Tuning a minibinder against a mycobacterial antitoxin domain

The starting design is an 89-residue helical minibinder set against an antitoxin Xre/MbcA/ParS-like toxin-binding domain-containing protein from Mycobacteriales. All structures and outcomes here are computed, and none has been checked by experiment.

Target: MRDKGGRVAADDPLSAHRMKLLGEAFTQTQLAKLVGVSPSQTSRWTSGEERPSPSAAPALIDLEHVYARARLVWGSETARIWMESSNAFLAGARPLDVLRTEGPGRVLEALDAEMWGGAA

Starting binder: MSLKELHKEASKIAKKYGANSFAIRVLAAIEAVAETGDPDEGFAKFYGFPLSEDEEEVYKILEKILENPDDDEAAEELLKKLEELEKSR

Computed backbone of the complex, before any changes:
């Protein structure tokens, strides 16, 4: 069943806030690549001229979710470096790549292991 | 070297080699000390795991820096050891 109650509306101020937060770590070109849209679209999302489509919004929400959790304990640069680096918990894959292909579940597990679990 | 500058240089090393878990903890430790001024915040990033011999060496250098943040020699030693650790794995 599809549930719209858990999604940020296209005109929701949280969408604009989400872009501002991610802008700490990612350029518009990087965000466009991560979400699968053009840099012109991500620039318009940031300026408020346009809102993410229903097809693009989930990827942006997932990206922000992982990044925001990392930011609880790390600075923006360290959070970005972790997300872009080969990760042993993910069998050598980069968190950003796993996020794009599989969604946030395994990425959040890897992040929690990094933040709290240590070398085990 | 300031903690902000140290973090910038350490980040370059981590990005160059693809940061491992220990490198991430070192970066986080530097950030915590720089933001709070509390050396104990930095050590919390190593909490809960035994360190390998190489990681123990980096931990000891970080301990010197957290006890004396103005120690330029320790900062350079940290950067050198982080690069060596990243190159080896």
């Amino acid at each position: 069943m599809r549930d719209k109650g858990g999604r940020v509306a296209a005109d929701d101020p949280l969408s604009a806030h989400r872009m501002k937060l991610l802008g700490e770590a990612f350029t518009q070109t990087q965000l466009a690549k991560l979400v699968g849209v053009s840099p012109s679209q991500t620039s318009r999302w940031t300026s408020g001229e346009e809102r993410p489509s229903p097809s693009a919004a989930p990827a942006l929400i997932d990206l922000e979710h992982v990044y925001a959790r990392a930011r609880l304990v790390w600075g923006s640069e360290t959070a970005r470096i972790w997300m872009e680096s080969s990760n042993a918990f993910l069998a050598g894959a980069r968190p950003l790549d796993v996020l794009r292909t599989e969604g946030p579940g395994r990425v959040l597990e890897a992040l929690d292991a990094e933040m709290w679990g240590g070398a085990a | 070297m300031s903690l902000k500058e140290l973090h910038k240089e350490a980040s370059k090393i981590a990005k160059k080699y693809g940061a491992n878990s220990f490198a991430i903890r070192v970066l986080a430790a530097i950030e915590a000390v720089a933001e709070t001024g509390d050396p104990d915040e930095g050590f919390a990033k190593f909490y809960g795991f035994p360190l390998s011999e190489d990681e123990e060496e980096v931990y000891k250098i970080l301990e010197k820096i957290l006890e004396n943040p103005d120690d330029d020699e320790a900062a350079e030693e940290l950067l050198k050891k982080l690069e060596e650790l990243e190159k080896s794995r």

From the binder's first helix, His7 rests against the target's Glu77 and hydrogen-bonds to Thr78, while Lys15 forms a salt bridge with Glu77 and leans on Ile81. In the next loop, the backbone of Ala19 bonds to the target's Ser85. Along the second helix, Ser21 hydrogen-bonds to the target's Glu114, Ile24 lies against Trp74 and Trp82, Leu27 covers Thr78, and Glu31 bonds to Thr78 and the backbone of Gly75. Farther along the binder, Lys45 bonds to the backbone of the target's Val73, and Phe49 touches its Ala119.

Each candidate is made from, and compared with, the best design so far, called the template.

1. L27R with F49L: keep or toss, binding-wise? Toss; predicted binding worsens greatly. In the binder's second helix, Leu27 covers the target's Thr78, whereas arginine forms a salt bridge with Glu114, and the binder sits differently. The loop residue Phe49 loses its hold on the target's Ala119 on becoming leucine. A new charge pair evidently need not make up for lost nonpolar contacts.

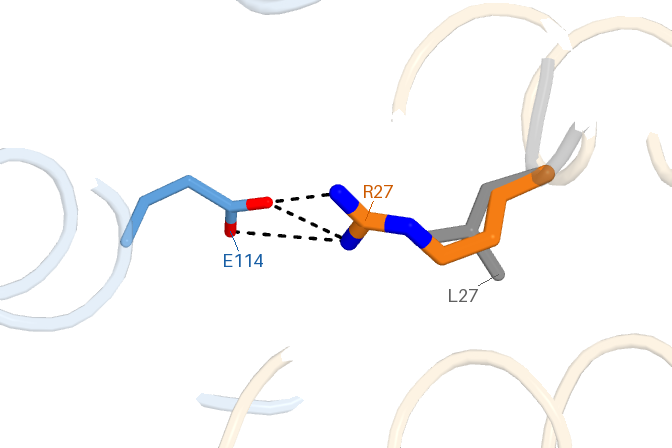
L27R and the target's Glu114, with the old binder laid onto the new pose; in the close-ups, old side chains are gray, new ones orange and target residues blue. Throughout, dashed lines are the polar contacts of just the one model drawn; the description keeps to bonds found in a majority of the models.

2. Following L27M and E31F, how does the binder compare with the template? It is predicted to bind far worse. No reliable placement emerges, so the new contacts are unknown. Methionine keeps position 27 nonpolar, but phenylalanine, a turn farther along the helix, cannot make Glu31's hydrogen bonds to the target's Gly75 and Thr78. That is a plausible cause, though the replacements are not tested apart.

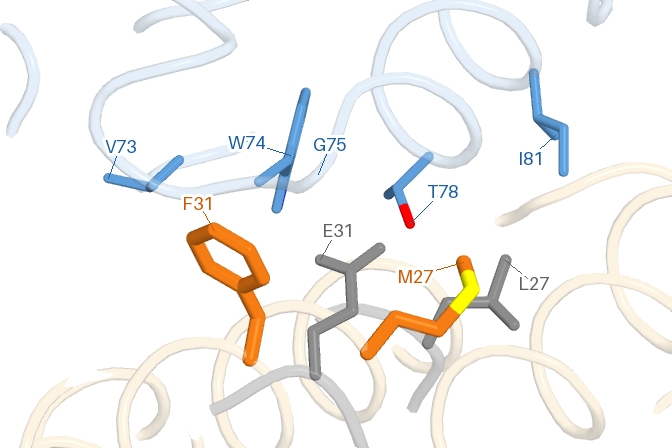
E31F and L27M with the target's Val73, Trp74, Gly75, Thr78 and Ile81.

3. Are L27I and E31P worth making? Probably not; binding is predicted to fall steeply, and the model cannot settle on an arrangement. Isoleucine branches closer to the backbone than leucine, changing the shape offered to the target's Thr78. Proline removes the binder's Glu31 carboxylate and may also distort the second helix.

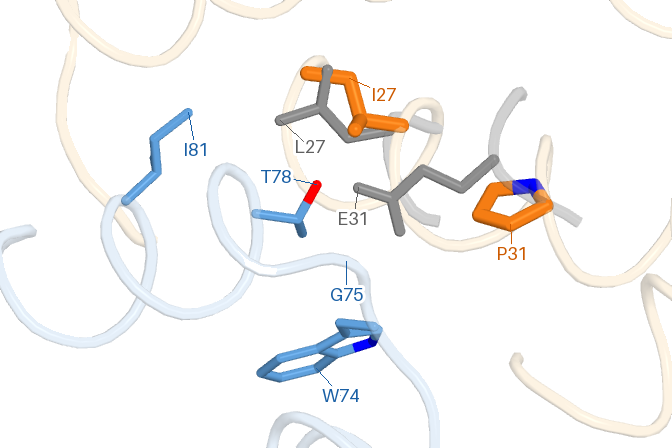
E31P and L27I laid onto the earlier design's pose, beside the target's Trp74, Gly75, Thr78 and Ile81.

4. Does the candidate with K45Y and L82F bind more tightly or more loosely? More tightly, by prediction, and it becomes the template. In the binder's third helix, Tyr45 preserves the lysine's hydrogen bond to the backbone of the target's Val73, now from a stiffer, uncharged side chain. Position 82, in the binder's fifth helix, has no lasting target contact before or after. Elsewhere, the backbone of the binder's Leu27 gains a bond to Thr78. The tyrosine is the more obvious explanation, but the credit belongs to the pair.

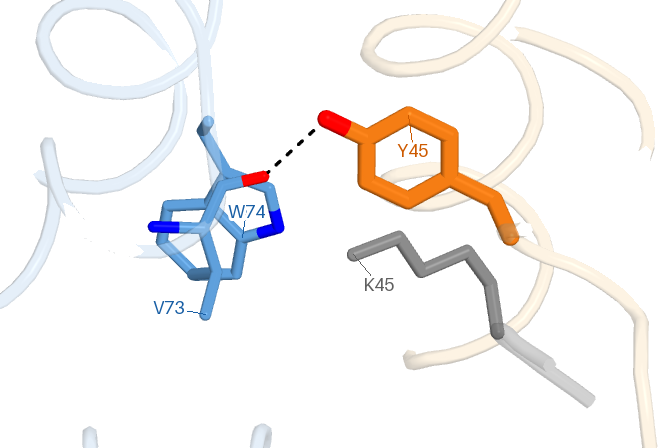
K45Y beside the target's Val73 and Trp74.

5. How does binding shift, if at all, with I24F and R25E? The prediction shifts downward, so the template stays. The binder's Ile24 nestles among the target's Trp74, Thr78 and Trp82. Phenylalanine keeps Trp82 but trades the others for Ile81, and the binder's Leu27 comes off Thr78, suggesting that the ring fits awkwardly. Next door, Arg25 only grazes the target's Glu114; glutamate makes no lasting contact and brings a like charge.

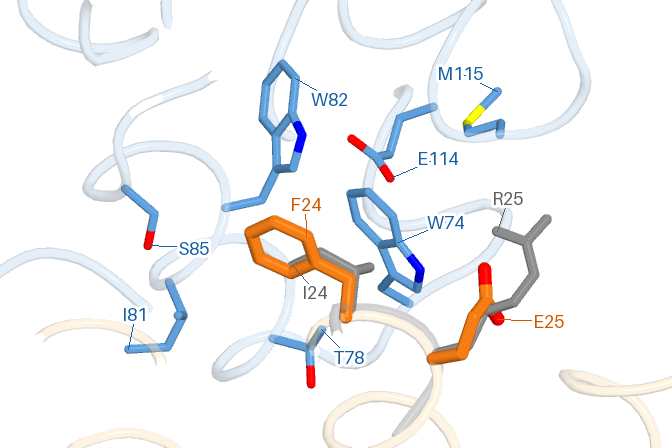
I24F and R25E with the target's Trp74, Thr78, Ile81, Trp82 and Glu114.

6. What's the verdict on A28L with E31R? Unfavourable, with much weaker predicted binding and no dependable placement. The binder's small Ala28 sits against the target's Trp74, where leucine may lack room. In the template, Glu31 lies against the target's Gly75 and Glu77 and bonds to the backbone of Ser76, Glu77 and Thr78, plus the Thr78 side chain. These residues begin a helix, whose exposed backbone NH groups suit a negative hydrogen-bond acceptor. Arginine is a positive donor.

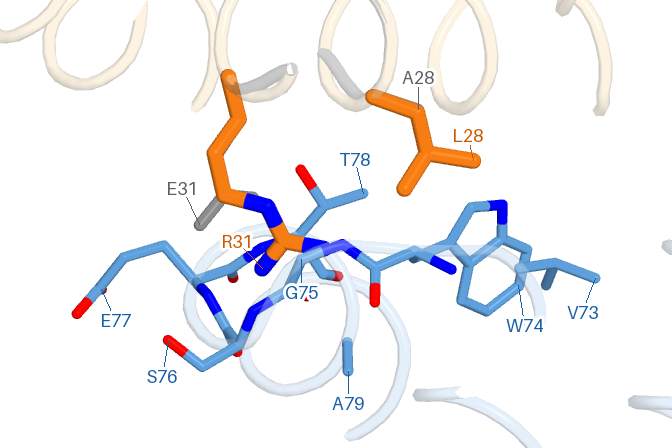
E31R and A28L laid onto the earlier design's pose, near the target's stretch from Val73 to Ala79.

7. Keep or toss I24V with E31V? Toss; modelled binding drops sharply, and the binder's position becomes uncertain. Valine at 24 offers less surface to the target's Trp74 and Trp82, while valine at 31 has no polar group to cap the target helix. Two valines may also weaken the binder's second helix.

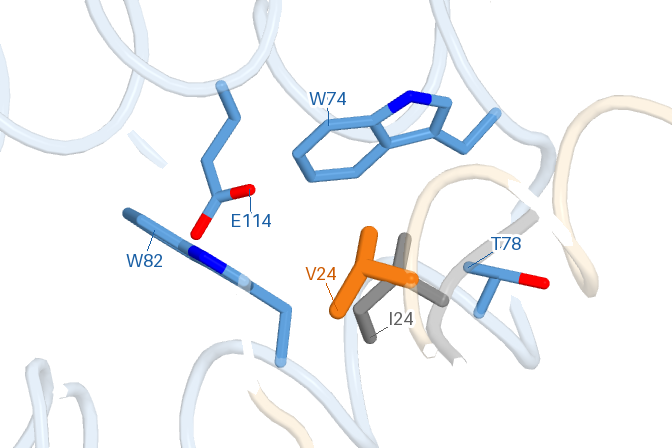
I24V among the target's Trp74, Thr78, Trp82 and Glu114.

8. After S21R and A28W, how does the candidate compare with the template? It is expected to bind far worse, with no trustworthy arrangement. Both replacements enlarge small residues of the second helix: Ser21, which hydrogen-bonds to the target's Glu114, and Ala28, which meets its Trp74. Arginine could in principle pair with Glu114, but crowding at either position may prevent a close approach.

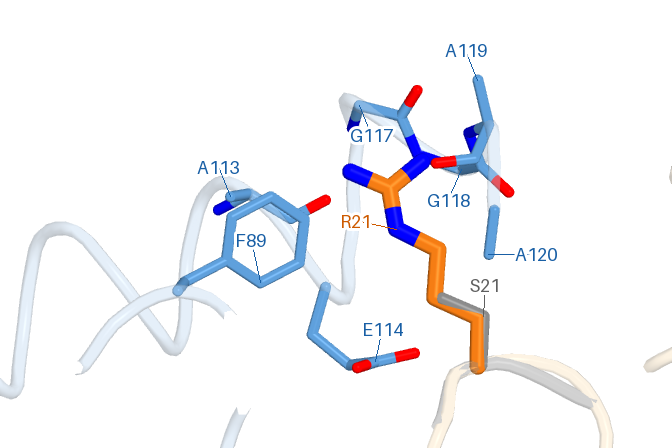
S21R laid onto the earlier design's pose, near the target's Phe89, Ala113, Glu114 and Gly117 to Ala120.

9. Is S11A with E31R worth it? Probably not; a large loss of binding is predicted. Ser11, in the binder's first helix, rests on the target's Ile81, whereas alanine only brushes Ile81 and Glu77. Arg31 still touches the target's Gly75 but makes none of the glutamate's hydrogen bonds. The binder shifts, its Lys15 loses a salt bridge with Glu84, and its Leu27 loses Ile81 and the backbone bond to Thr78. This supports reading Glu31 as an anchor, though S11A may contribute.

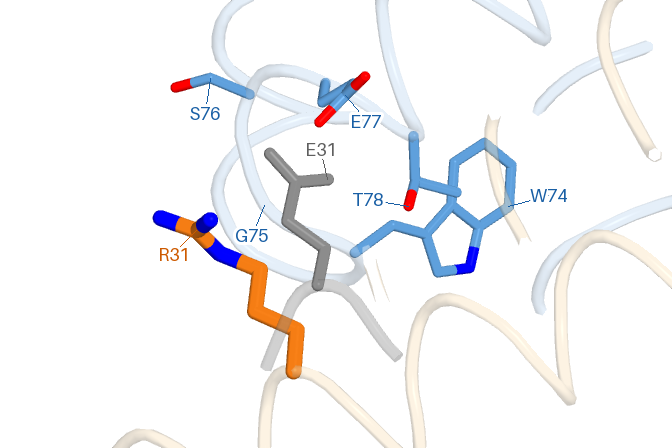
E31R beside the target's Trp74, Gly75, Ser76, Glu77 and Thr78.

10. Would S11Y with Y45W tighten or loosen binding? It is predicted to loosen it greatly. Tyr11 reaches the target's Glu77 as well as Ile81. Trp45 spreads over the target's Val73, Trp74 and Gly118 but gives up the bond to Val73's backbone. The binder shifts: its Ala19 gains Ile81 and its Glu31 bonds to Gly75, but Lys15 and Leu27 leave Ile81, and Leu27's bond to Thr78 breaks. The larger rings seem to win local contact at the expense of the overall fit.

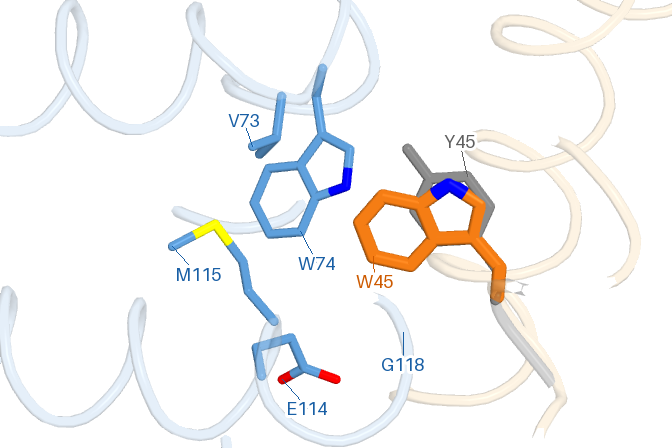
Y45W with the target's Val73, Trp74, Glu114, Met115 and Gly118, the old binder laid onto the new pose.

11. Which way does binding move with N20K and Y45E? Far downward, in the model. The binder's loop position 20 makes no lasting target contact as either residue. Glu45 merely skims the target's Val73 and Trp74, and a carboxylate cannot donate a hydrogen bond to a backbone carbonyl. The binder's Glu31 gains a bond to Gly75, but the pairings of Ser11 with Ile81, Lys15 with Glu84 and Ile24 with Thr78 all lapse.

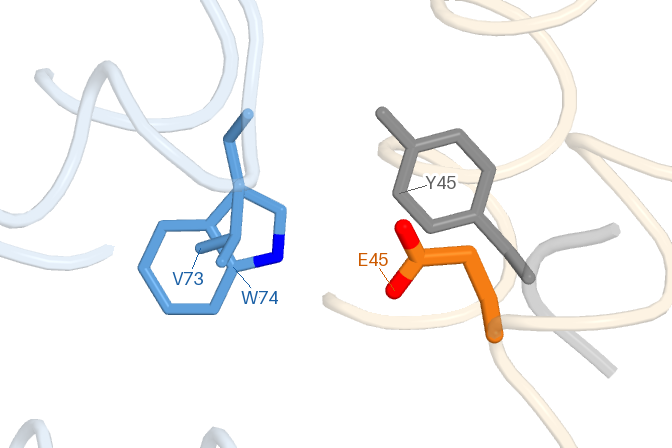
Y45E beside the target's Val73 and Trp74.

12. What's the verdict on L27F with Y45R? Unfavourable; predicted binding is much weaker. Arg45 keeps the bond to the target's Val73, and Phe27 still covers Thr78 and Ile81, though without the backbone bond to Thr78. The binder shifts and its Glu31 gains a bond to Gly75, but Ser11 and Lys15 leave Ile81 and the salt bridge to Glu84 breaks. The ring may be prying the first helix away; keeping the Val73 bond is clearly not enough.

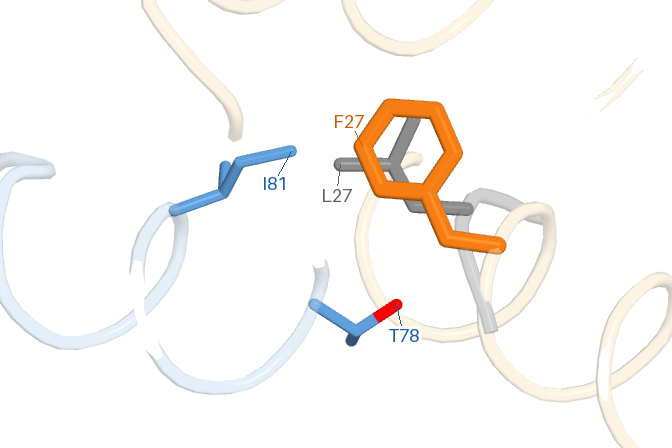
L27F against the target's Thr78 and Ile81.

13. S21L with L27I: keep or toss? Toss; computed binding is far poorer, and no convincing placement is found. Leucine at 21 lacks a hydroxyl for the target's Glu114. Isoleucine at 27 keeps leucine's size but changes its shape over the target's Thr78 and Ile81. Either could be responsible.

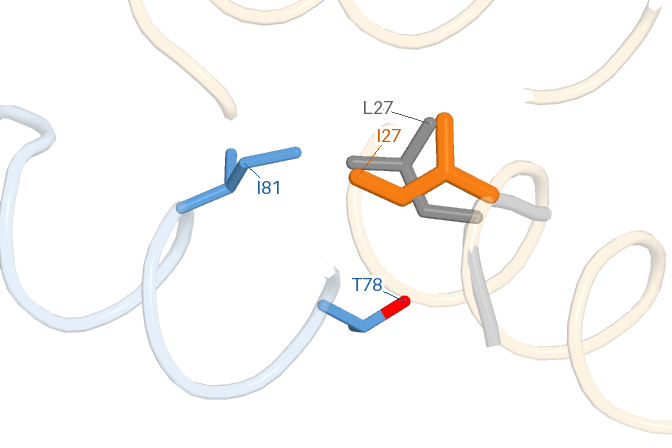
L27I beside the target's Thr78 and Ile81.

14. Following H7Y and G18H, how does the candidate stand against the template? It is predicted to bind worse. In the first helix, Tyr7 keeps histidine's contacts with the target's Glu77 and Thr78 and adds a bond to Thr78's backbone. In the loop, His18 rests on the target's Ser86, which glycine hardly reaches. The binder's Tyr45 also gains Trp74. However, Ser11 leaves Ile81, Lys15 loses Glu84, and Leu27's bond to Thr78 disappears. These losses apparently outweigh the additions.

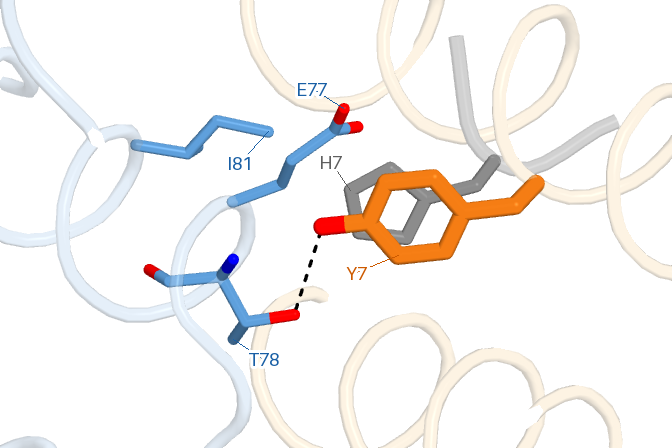
H7Y with the target's Glu77, Thr78 and Ile81.

15. Are I24L and E31K worthwhile? Probably not; binding is expected to fall heavily, and the model offers no firm arrangement. Leucine is a mild change against the target's Trp74, Thr78 and Trp82. Lysine reverses the charge facing the start of the target helix, which makes it the likelier cause, although I24L is never tested alone.

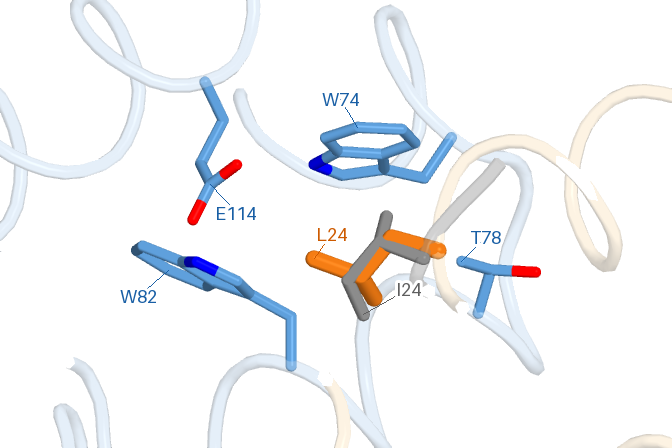
I24L among the target's Trp74, Thr78, Trp82 and Glu114.

16. Does the I24K and Y45F candidate hold the target more tightly or more loosely? Far more loosely, by prediction, with its position unresolved. Lysine brings a charge to a spot lined by the target's Trp74 and Trp82, where burying it would probably be costly. Phenylalanine keeps the ring at binder position 45 but lacks the hydroxyl for bonding to the target's Val73.

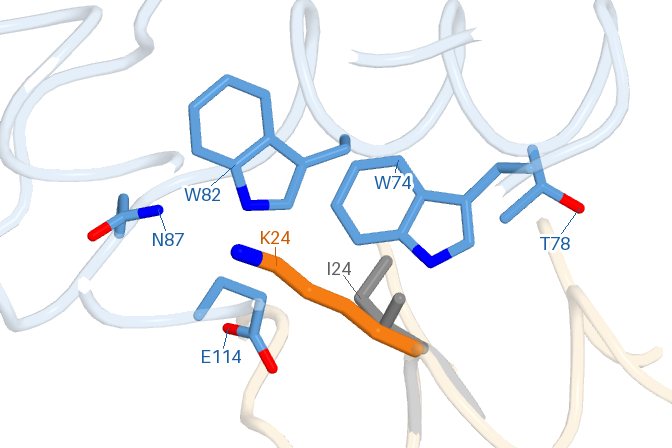
I24K laid onto the earlier design's pose, with the target's Trp74, Thr78, Trp82, Asn87 and Glu114.

17. How does binding shift, if at all, with A14V and K15L? It is predicted to shift upward, and this candidate becomes the template. In the first helix, Ala14 only grazes the target's Ser85, whereas valine settles against Ile81. Lys15 forms a salt bridge with the target's Glu84 but also lies near the like-charged Arg80. Leucine sheds both charge interactions and rests on Ile81 and Glu84. The binder's Ser21 adds a backbone bond to Glu114, and its Ile24 trades Thr78 for Glu114. Better nonpolar cover of Ile81 and relief from repulsion may together explain the gain.

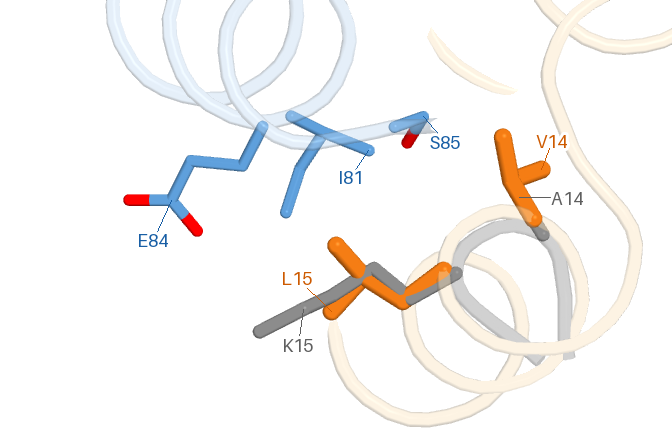
K15L and A14V with the target's Ile81, Glu84 and Ser85.

18. What's the verdict on S11F with S21H? Unfavourable, with far weaker predicted binding and no credible placement. Both put rings where the binder has small serines: Ser11 against the target's Ile81, and Ser21, which bonds to Glu114 through backbone and side chain. Crowding is a reasonable guess, consistent with the other enlargements at these positions.

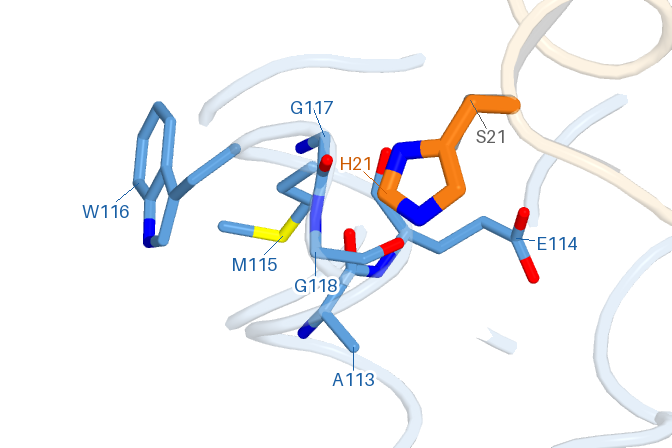
S21H laid onto the earlier design's pose, beside the target's stretch from Ala113 to Gly118.

The best design overall is candidate 17, carrying A14V, K15L, K45Y and L82F. It is predicted to bind far better than the starting design, and its interface is modelled with confidence.

Final binder: MSLKELHKEASKIVLKYGANSFAIRVLAAIEAVAETGDPDEGFAYFYGFPLSEDEEEVYKILEKILENPDDDEAAEELLKKFEELEKSR

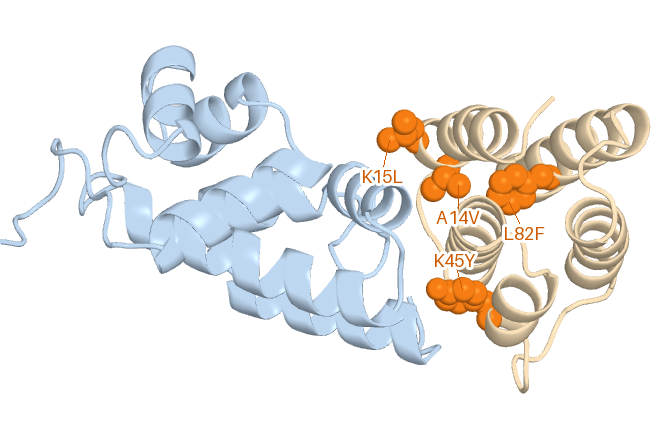
The whole final complex, with the target pale blue, the binder pale orange and side chains that differ from the start as orange spheres.

What does this target want from a binder? Since replacements come in pairs, preferences at single positions remain inferences. The predictions favor glutamate at binder position 31 to cap the target helix at Ser76 to Thr78, with His7 also bonding to Thr78. They favor aliphatic side chains over the target's nonpolar patch: Ile24 against Trp74 and Trp82, Leu27 against Thr78 and Ile81, and Val14 and Leu15 around Ile81. Small residues suit the close approaches, with Ser11 at Ile81, Ser21 at Glu114 and Ala28 at Trp74, while the backbone of Ala19 bonds to the target's Ser86. At binder position 45, tyrosine offers both a ring and a hydrogen-bond donor to Val73.

The predictions argue against losing the carboxylate at binder position 31, enlarging 11, 21 or 28, and putting charges or rings at 24 or 27. Even the conservative replacements at 24 and 27 appear only in poorer candidates, and an added contact seems to be worth little if it unseats the rest of the interface.